# Reading a minibinder interface through its mutants

The target is a DUF3304 domain-containing protein from Chromobacterium: MTIEKRMPLLLLFATLLALTGCWEREPMNVPVASYNYTDHSVISIWVNKGWVGSVSYKQGGGSTCCVSLPYRYAPGTRITLDWDRYDCTVSNNECATKYKDKDWPIKRIHKVVEVPPYQAKDVAELQLAFLPNDEVRVYAESRGFRHVDHPSHKEFGTLLEWNRPLEGQWPKPNTTKPEASR

The starting design is a 66-residue minibinder: DYSAKLNSLMGKIFSKIKLLGIEPYKLLRIDPPKIVRLLQEGKPVILKDEDGKKVKVDKDFEAKIV

Co-folded model of the target and the binder:
Amino acid sequence: MTIEKRMPLLLLFATLLALTGCWEREPMNVPVASYNYTDHSVISIWVNKGWVGSVSYKQGGGSTCCVSLPYRYAPGTRITLDWDRYDCTVSNNECATKYKDKDWPIKRIHKVVEVPPYQAKDVAELQLAFLPNDEVRVYAESRGFRHVDHPSHKEFGTLLEWNRPLEGQWPKPNTTKPEASR
Amino acid sequence: DYSAKLNSLMGKIFSKIKLLGIEPYKLLRIDPPKIVRLLQEGKPVILKDEDGKKVKVDKDFEAKIV
């Protein structure tokens, strides 16, 4: 009799455990927005081996669909990021001068980048900031880099005082969005 | 916007290449501005992956193994 009573309770418990697993939310697909703070045009960008566009030197703010992110953030969430850039500077015409009538040299960079903590309701896009010396930062955000609470401000306090070049050079002068400063 | 058009055209090309069984990520020396310019001039483009597979993209953005 005791074994028979324990068997029904174990089945009920196992069923309840199975039901809790059914509450897992589907991954969210978010646009990718790229921002290039370098003198090298980034001509090809791949997030988790998916094409997410290009971004010219000192440009940004356009978005391309899409990357899949877990609906619930988990510690250690990472993306693979691969990009191609010209291996010469475009801003000062080095590429055009040195390689007149030739293909410009291209370098591929690969990084595994940690995604900072997020809540799904707060993520409108995945932001890629291409920085000098082939550094990169990733943000899962709904706010632009000008926003006082953007996480980049905490990390780049001095850079955020310089982030007038980021904002002042981005978007291009002929781009007029009401939220371009975001 | 020029960047948005470039990214859209390249996305279509890569989708067609993927349907041929070639991972677009593995393509070598991709220069999207040059690719789009050549295609708009009516010149087909040959792309090669890291495994030596080749694909031809024509002015109509159709891709085939070559």
């Amino acid at each position: 009799m005791t074994i028979e009573k324990r068997m029904p309770l174990l089945l009920l418990f196992a069923t309840l455990l199975a039901l809790t697993g059914c509450w897992e939310r589907e991954p969210m697909n978010v646009p990718v927005a790229s921002y290039n703070y370098t003198d090298h045009s980034v001509i090809s960008i791949w997030v988790n081996k998916g094409w997410v566009g290009s971004v010219s030197y000192k440009q940004g703010g356009g978005s391309t669909c899409c990357v899949s992110l877990p609906y619930r953030y988990a510690p250690g969430t990472r993306i693979t990021l691969d990009w191609d850039r010209y291996d010469c500077t475009v801003s000062n015409n080095e590429c055009a001068t040195k390689y007149k009538d030739k293909d410009w040299p291209i370098k591929r960079i690969h990084k595994v980048v940690e995604v900072p903590p997020y809540q799904a309701k707060d993520v409108a896009e995945l932001q890629l900031a291409f920085l000098p010396n082939d550094e990169v930062r990733v943000y899962a955000e709904s706010r632009g880099f000008r926003h006082v609470d953007h996480p980049s401000h905490k990390e780049f306090g001095t850079l955020l005082e310089w982030n007038r070049p980021l904002e002042g050079q981005w978007p291009k002068p002929n781009t007029t969005k009401p939220e371009a400063s975001r | 916007d020029y960047s948005a058009k470039l990214n859209s055209l390249m996305g279509k090309i890569f989708s067609k290449i993927k349907l041929l069984g070639i991972e677009p990520y593995k393509l070598l020396r991709i220069d999207p501005p040059k690719i789009v310019r050549l295609l708009q001039e009516g010149k087909p483009v040959i792309l090669k992956d890291e495994d030596g597979k080749k694909v031809k993209v024509d002015k109509d953005f159709e891709a085939k193994i070559v």

The target site consists largely of strands and loops. It includes aromatic Trp46, Trp51 and Tyr86, hydrophobic Ile43 and Ile106, the stretch from Gly53 to Ser56, and charged residues such as Lys49 and Asp103.

All structures and outcomes here come from computation, not experiment. Each mutant is compared with the working design, the best one so far.

## Met10Leu, Pro24Ala and Pro32Glu

The binder's Met10, Pro24 and Pro32 rest against target Trp51, Trp46 and Ile43, respectively. How is recognition affected by leucine in place of Met10, alanine in place of Pro24 and glutamate in place of Pro32?

Result: Predicted recognition suffers badly.

No reliable binding arrangement emerges. Losing the rigid prolines or putting a charge beside Ile43 could be responsible, but the substitutions cannot be judged separately.

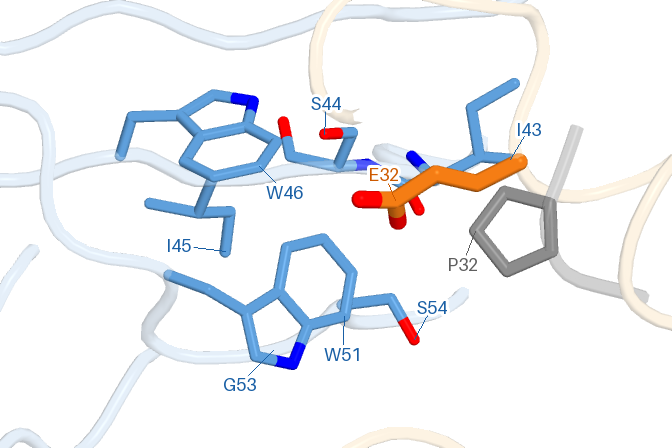
Pro32Glu near target Ile43, Ser44, Trp46 and Trp51, with the old side chain gray, the new one orange and target residues blue. These views use one predicted model apiece and draw its polar contacts as dashes; the text counts only contacts that most of the models share.

## Ile30Val

Binder Ile30, in a loop, grazes target Ile43 and Ile106. What is the impact of valine in place of Ile30?

Result: Positive for predicted binding, so Val30 joins the working design.

Valine brushes the same residues plus target Asp84, while binder Tyr25 loses a hydrogen bond to target Asp82. These contacts do not explain the gain.

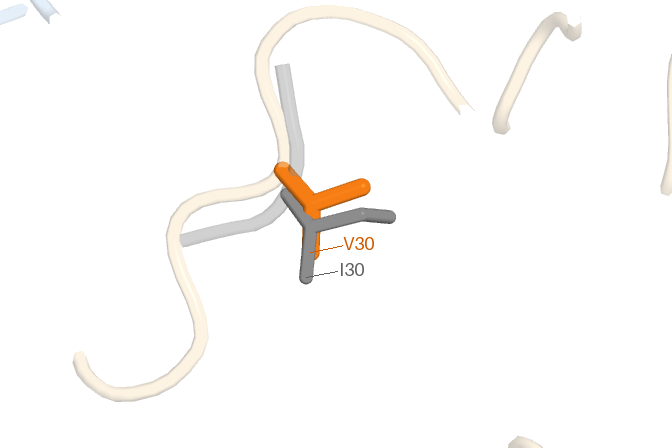
Ile30Val, with no target residue close enough to draw.

## Leu19Ala, Arg29Asn and Lys48Glu

Binder Leu19 and Lys48 make no lasting target contact, and Arg29 skims target Ile106. Is the complex more or less stable with alanine in place of Leu19, asparagine in place of Arg29 and glutamate in place of Lys48?

Result: About equally stable in the model, and the working design stays.

Asn29 still skims Ile106, and the others remain uninvolved. Binder Asn7 loses a backbone hydrogen bond to target Trp51, apparently at little cost.

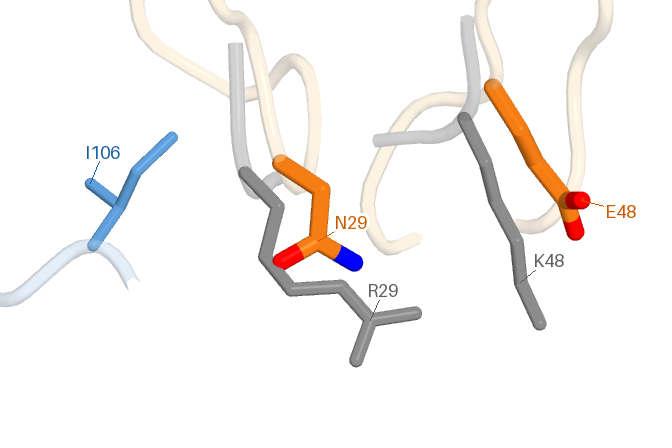
Arg29Asn and Lys48Glu, shown with target Ile106.

## Met10Gln

Met10, on the binder's first helix, lies against target Trp51. Can I order glutamine in place of Met10 without losing binding?

Result: No, binding is predicted to drop sharply.

Gln10 still meets Trp51 and adds a hydrogen bond to target Ser54, but the binder shifts and Asn7 loses its backbone bond to Trp51. A polar amide probably suits the tryptophan ring less well than methionine's flexible, nonpolar chain.

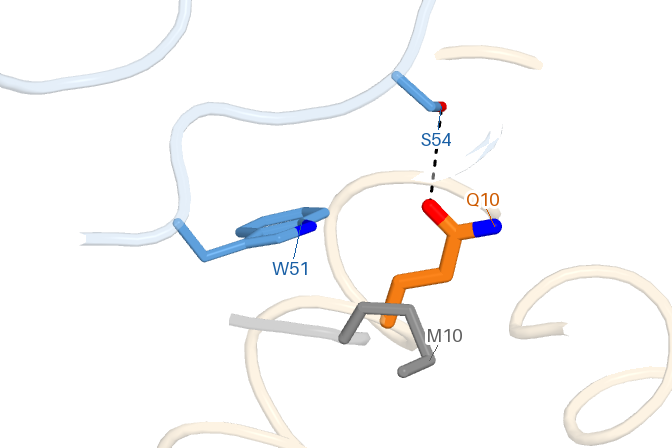
Met10Gln beside target Trp51 and Ser54.

## Leu6Ser

Leu6, also on the first helix, touches target Ser54 only lightly. How does serine in place of Leu6 affect recognition?

Result: Recognition is expected to be far poorer.

The mutant has no dependable placement on the target. So faint a contact hardly explains this; perhaps leucine supports the helix, which small, polar serine does poorly.

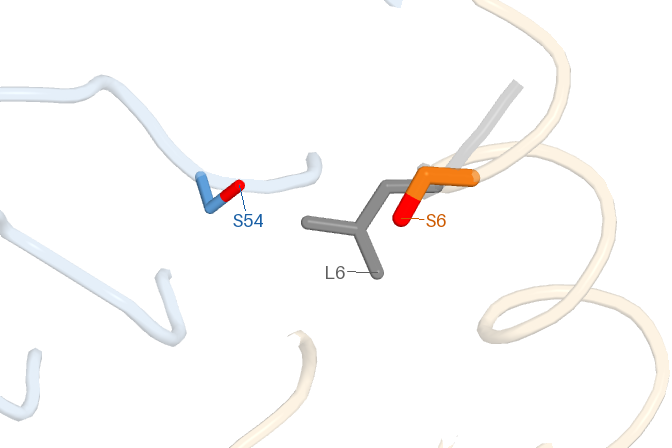
Leu6Ser near target Ser54.

## Gly11Thr, Asp31Met and Pro33Val

Binder Gly11 grazes target Trp51, and Pro33 sits against target Ile43. Binder Asp31 nestles among target Ile43, Tyr86 and Ile106, hydrogen bonding to Tyr86. What is the impact of threonine in place of Gly11, methionine in place of Asp31 and valine in place of Pro33?

Result: Strongly negative for modelled binding.

Thr11 still grazes Trp51, but Met31 keeps only faint contacts and Val33 leaves Ile43. The binder shifts, drawing Asn7 from target Gly53 and Ser54 onto Trp51. The lost Tyr86 bond may contribute, though no substitution is isolated.

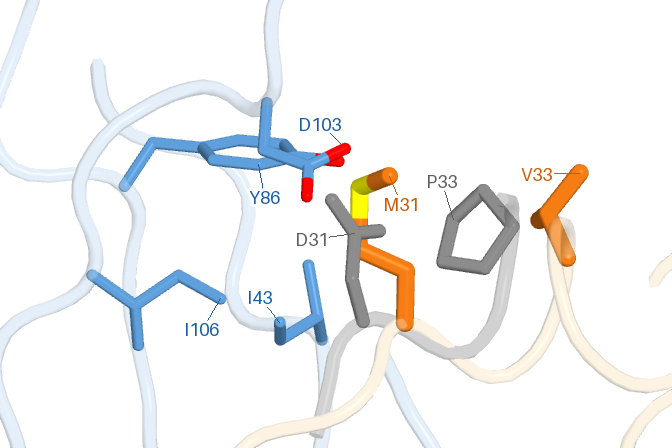
Asp31Met and Pro33Val with target Ile43, Tyr86, Asp103 and Ile106.

## Asp1Ser, Lys12Met and Ala63Val

Binder Asp1 makes a backbone hydrogen bond to target Ser56, while Lys12 and Ala63 have no persistent contacts. Would serine in place of Asp1, methionine in place of Lys12 and valine in place of Ala63 change the complex's stability?

Result: Predicted stability is about the same, and none is carried forward.

The new residues do not engage the target, and Asn7's backbone bond to Trp51 disappears. That bond and the one at the binder's tip both seem dispensable.

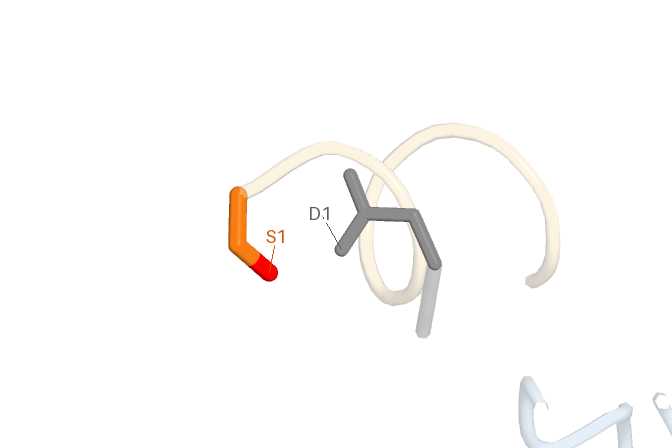
Asp1Ser, with no target residue near enough to show.

## Tyr2Phe, Pro32Asp and Lys34Arg

Binder Tyr2 lies along target Ser54 and Val55, with a backbone hydrogen bond to Ser56. On the second helix, Pro32 meets target Ile43 and Lys34 forms a salt bridge with target Asp103. Can I safely order phenylalanine in place of Tyr2, aspartate in place of Pro32 and arginine in place of Lys34?

Result: No, expect a steep loss of binding.

No convincing complex is modelled. An acid beside hydrophobic Ile43 is again a suspect, but either conservative substitution could also matter.

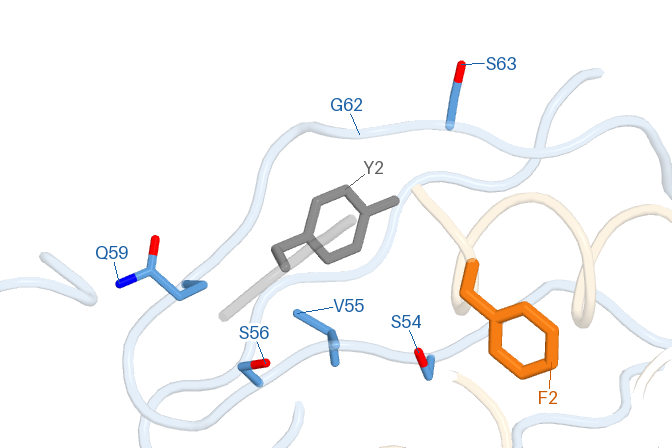
Tyr2Phe near target Ser54, Val55 and Ser56.

## Phe14Tyr, Tyr25Ala and Arg29Ala

Binder Phe14 contacts target Trp46 and Trp51, and Arg29 brushes target Ile106. Binder Tyr25 leans on target Trp46 and Lys49, with a hydrogen bond to Lys49 and a backbone one to Arg108. What happens to recognition with tyrosine in place of Phe14 and alanine in place of both Tyr25 and Arg29?

Result: Computed recognition deteriorates greatly.

The binder's position becomes uncertain. Since position 29 tolerated asparagine, disturbed aromatic packing around the tryptophans is the likelier cause.

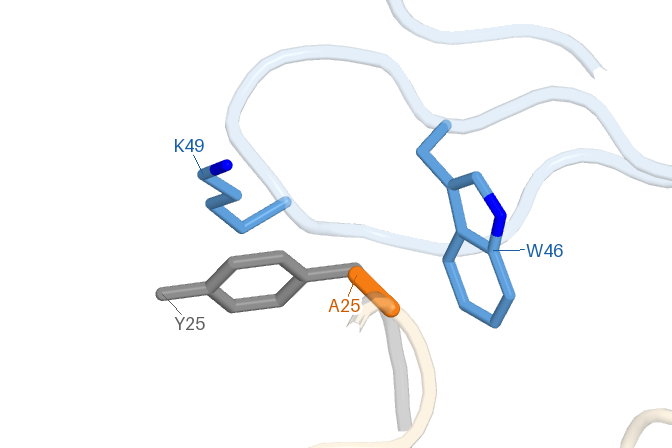
Tyr25Ala beside target Trp46 and Lys49.

## Lys34Glu

Binder Lys34 pairs its positive charge with target Asp103. How would you describe the impact of glutamate in place of Lys34?

Result: Very negative for predicted binding.

Glu34 makes no sustained contact, and a new hydrogen bond from binder Arg29 to the backbone of target Trp104 does not compensate. Reversing the charge probably turns attraction to Asp103 into repulsion.

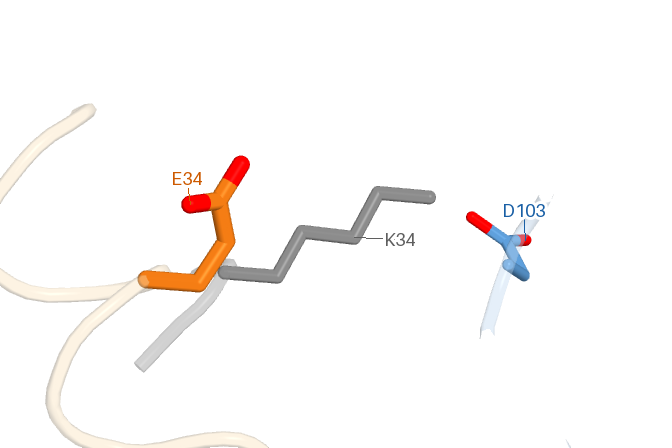
Lys34Glu with target Asp103.

## Asp31Tyr

Asp31, in the loop before the second helix, fits against target Ile43, Tyr86 and Ile106 and hydrogen bonds to Tyr86. Is the complex more or less stable with tyrosine in place of Asp31?

Result: Much less stable, by prediction.

No trustworthy arrangement is found. Together with the methionine mutant, this suggests that the spot suits a short hydrogen bond acceptor better than a larger side chain.

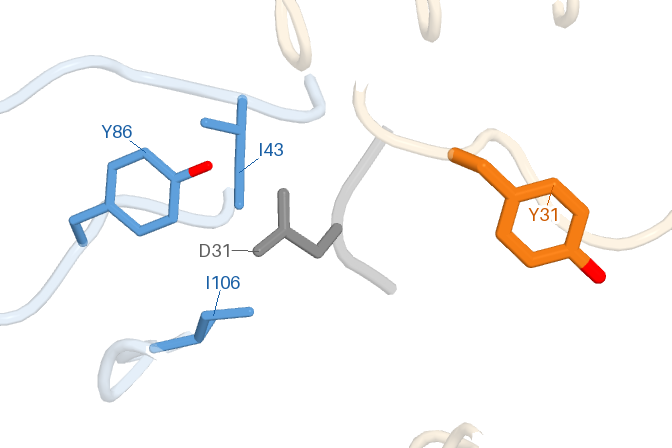
Asp31Tyr among target Ile43, Tyr86 and Ile106.

## Ile35Val

Ile35, on the binder's second helix, has no regular target contact. Can I order valine in place of Ile35 without losing binding?

Result: Yes, predicted binding improves, and Val35 enters the working design.

Valine does not engage the target either, so contacts offer no explanation. A change in the binder's internal packing is one possibility.

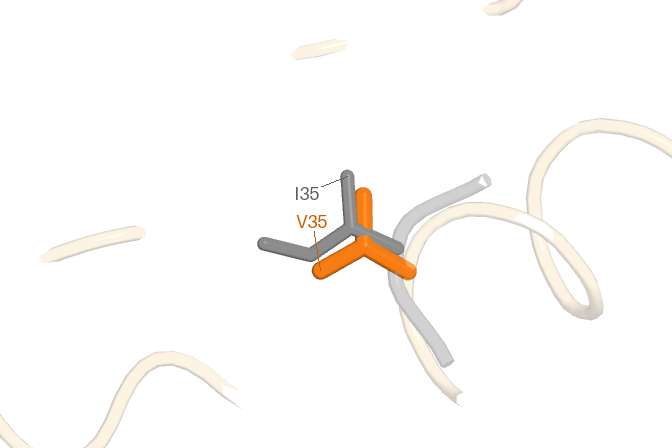
Ile35Val, with no target residue within drawing range.

## Lys5Glu

Lys5, on the first helix, makes no consistent target contact. How does glutamate in place of Lys5 affect recognition?

Result: Predicted recognition looks essentially the same, so Lys5 stays.

Glu5 also stays clear of the target. Unlike position 34, this one has no charged partner there, which probably makes the reversal harmless.

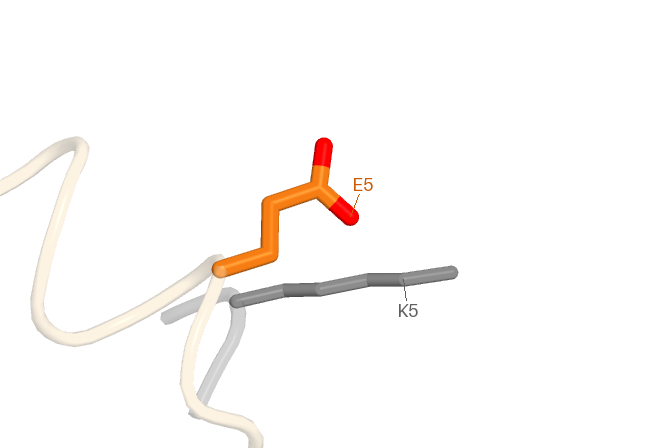
Lys5Glu, with no target residue close enough to appear.

## Asp1Ser, Ser3Gln and Lys12Met

In the current working design, binder Asp1, Ser3 and Lys12 all lack stable target contacts. What is the impact of serine in place of Asp1, glutamine in place of Ser3 and methionine in place of Lys12?

Result: Positive for computed binding, and all three are carried forward.

Gln3 hydrogen bonds to the backbones and side chains of target Ser54 and Ser56 and lies against Val55. Its longer reach is the likely benefit, since Ser1 and Met12 remain uninvolved and appeared earlier in a neutral mutant. Gln3 is not tested alone, however.

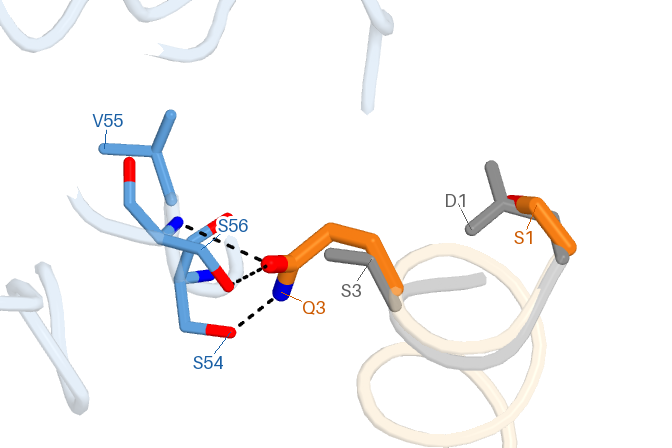
Ser3Gln and Asp1Ser with target Ser54, Val55 and Ser56.

## Asn7Leu

Binder Asn7 sits over target Gly53 and hydrogen bonds to the backbone and side chain of Ser54. Would leucine in place of Asn7 make the complex more or less stable?

Result: Far less stable in the model.

Leu7 contacts Gly53 and Trp51, but its side chain cannot hydrogen bond. Binder Gln3 also loses Val55 and its bonds to the Ser54 and Ser56 backbones, suggesting that Asn7 holds this end of the helix in register.

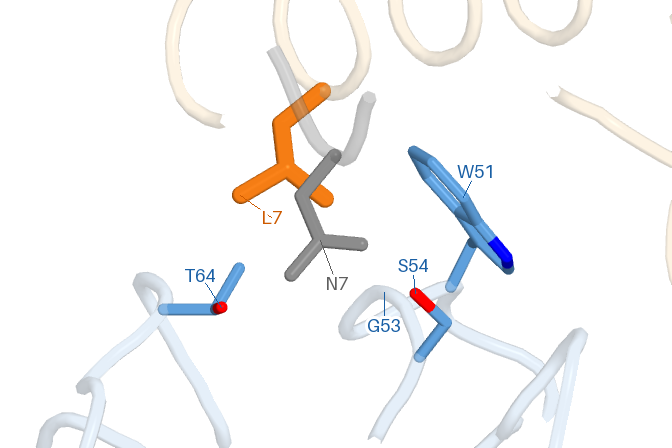
Asn7Leu near target Trp51, Gly53, Ser54 and Thr64.

## The final design

The best design overall combines Asp1Ser, Ser3Gln, Lys12Met, Ile30Val and Ile35Val: SYQAKLNSLMGMIFSKIKLLGIEPYKLLRVDPPKVVRLLQEGKPVILKDEDGKKVKVDKDFEAKIV

Its interface is modelled with confidence, and its predicted binding is far better than the starting design's.

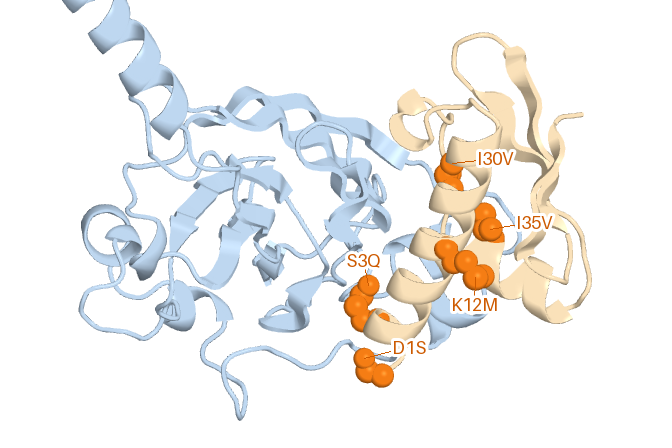
The final complex, with the target pale blue, the binder pale orange and substituted side chains as orange spheres.

## What this target wants

The predictions favor amides at binder positions 3 and 7, hydrogen bonding along target Ser54 to Ser56. Around target Trp46 and Trp51 they favor nonpolar and aromatic packing from Met10, Phe14, Pro24 and Tyr25, although only Met10 is tested alone.

They also favor a short acid at position 31, which bonds to target Tyr86 and, in the final model, forms a salt bridge with target Arg182. Binder Pro32 and Pro33 cover target Ile43, and Lys34 supplies a positive charge for target Asp103. Valine is preferred to isoleucine at positions 30 and 35, for unclear reasons.

The substitutions to avoid, by these predictions, are serine at 6, leucine at 7, glutamine at 10, bulky residues at 31, a negative charge at 34 and, less certainly, acids at 32.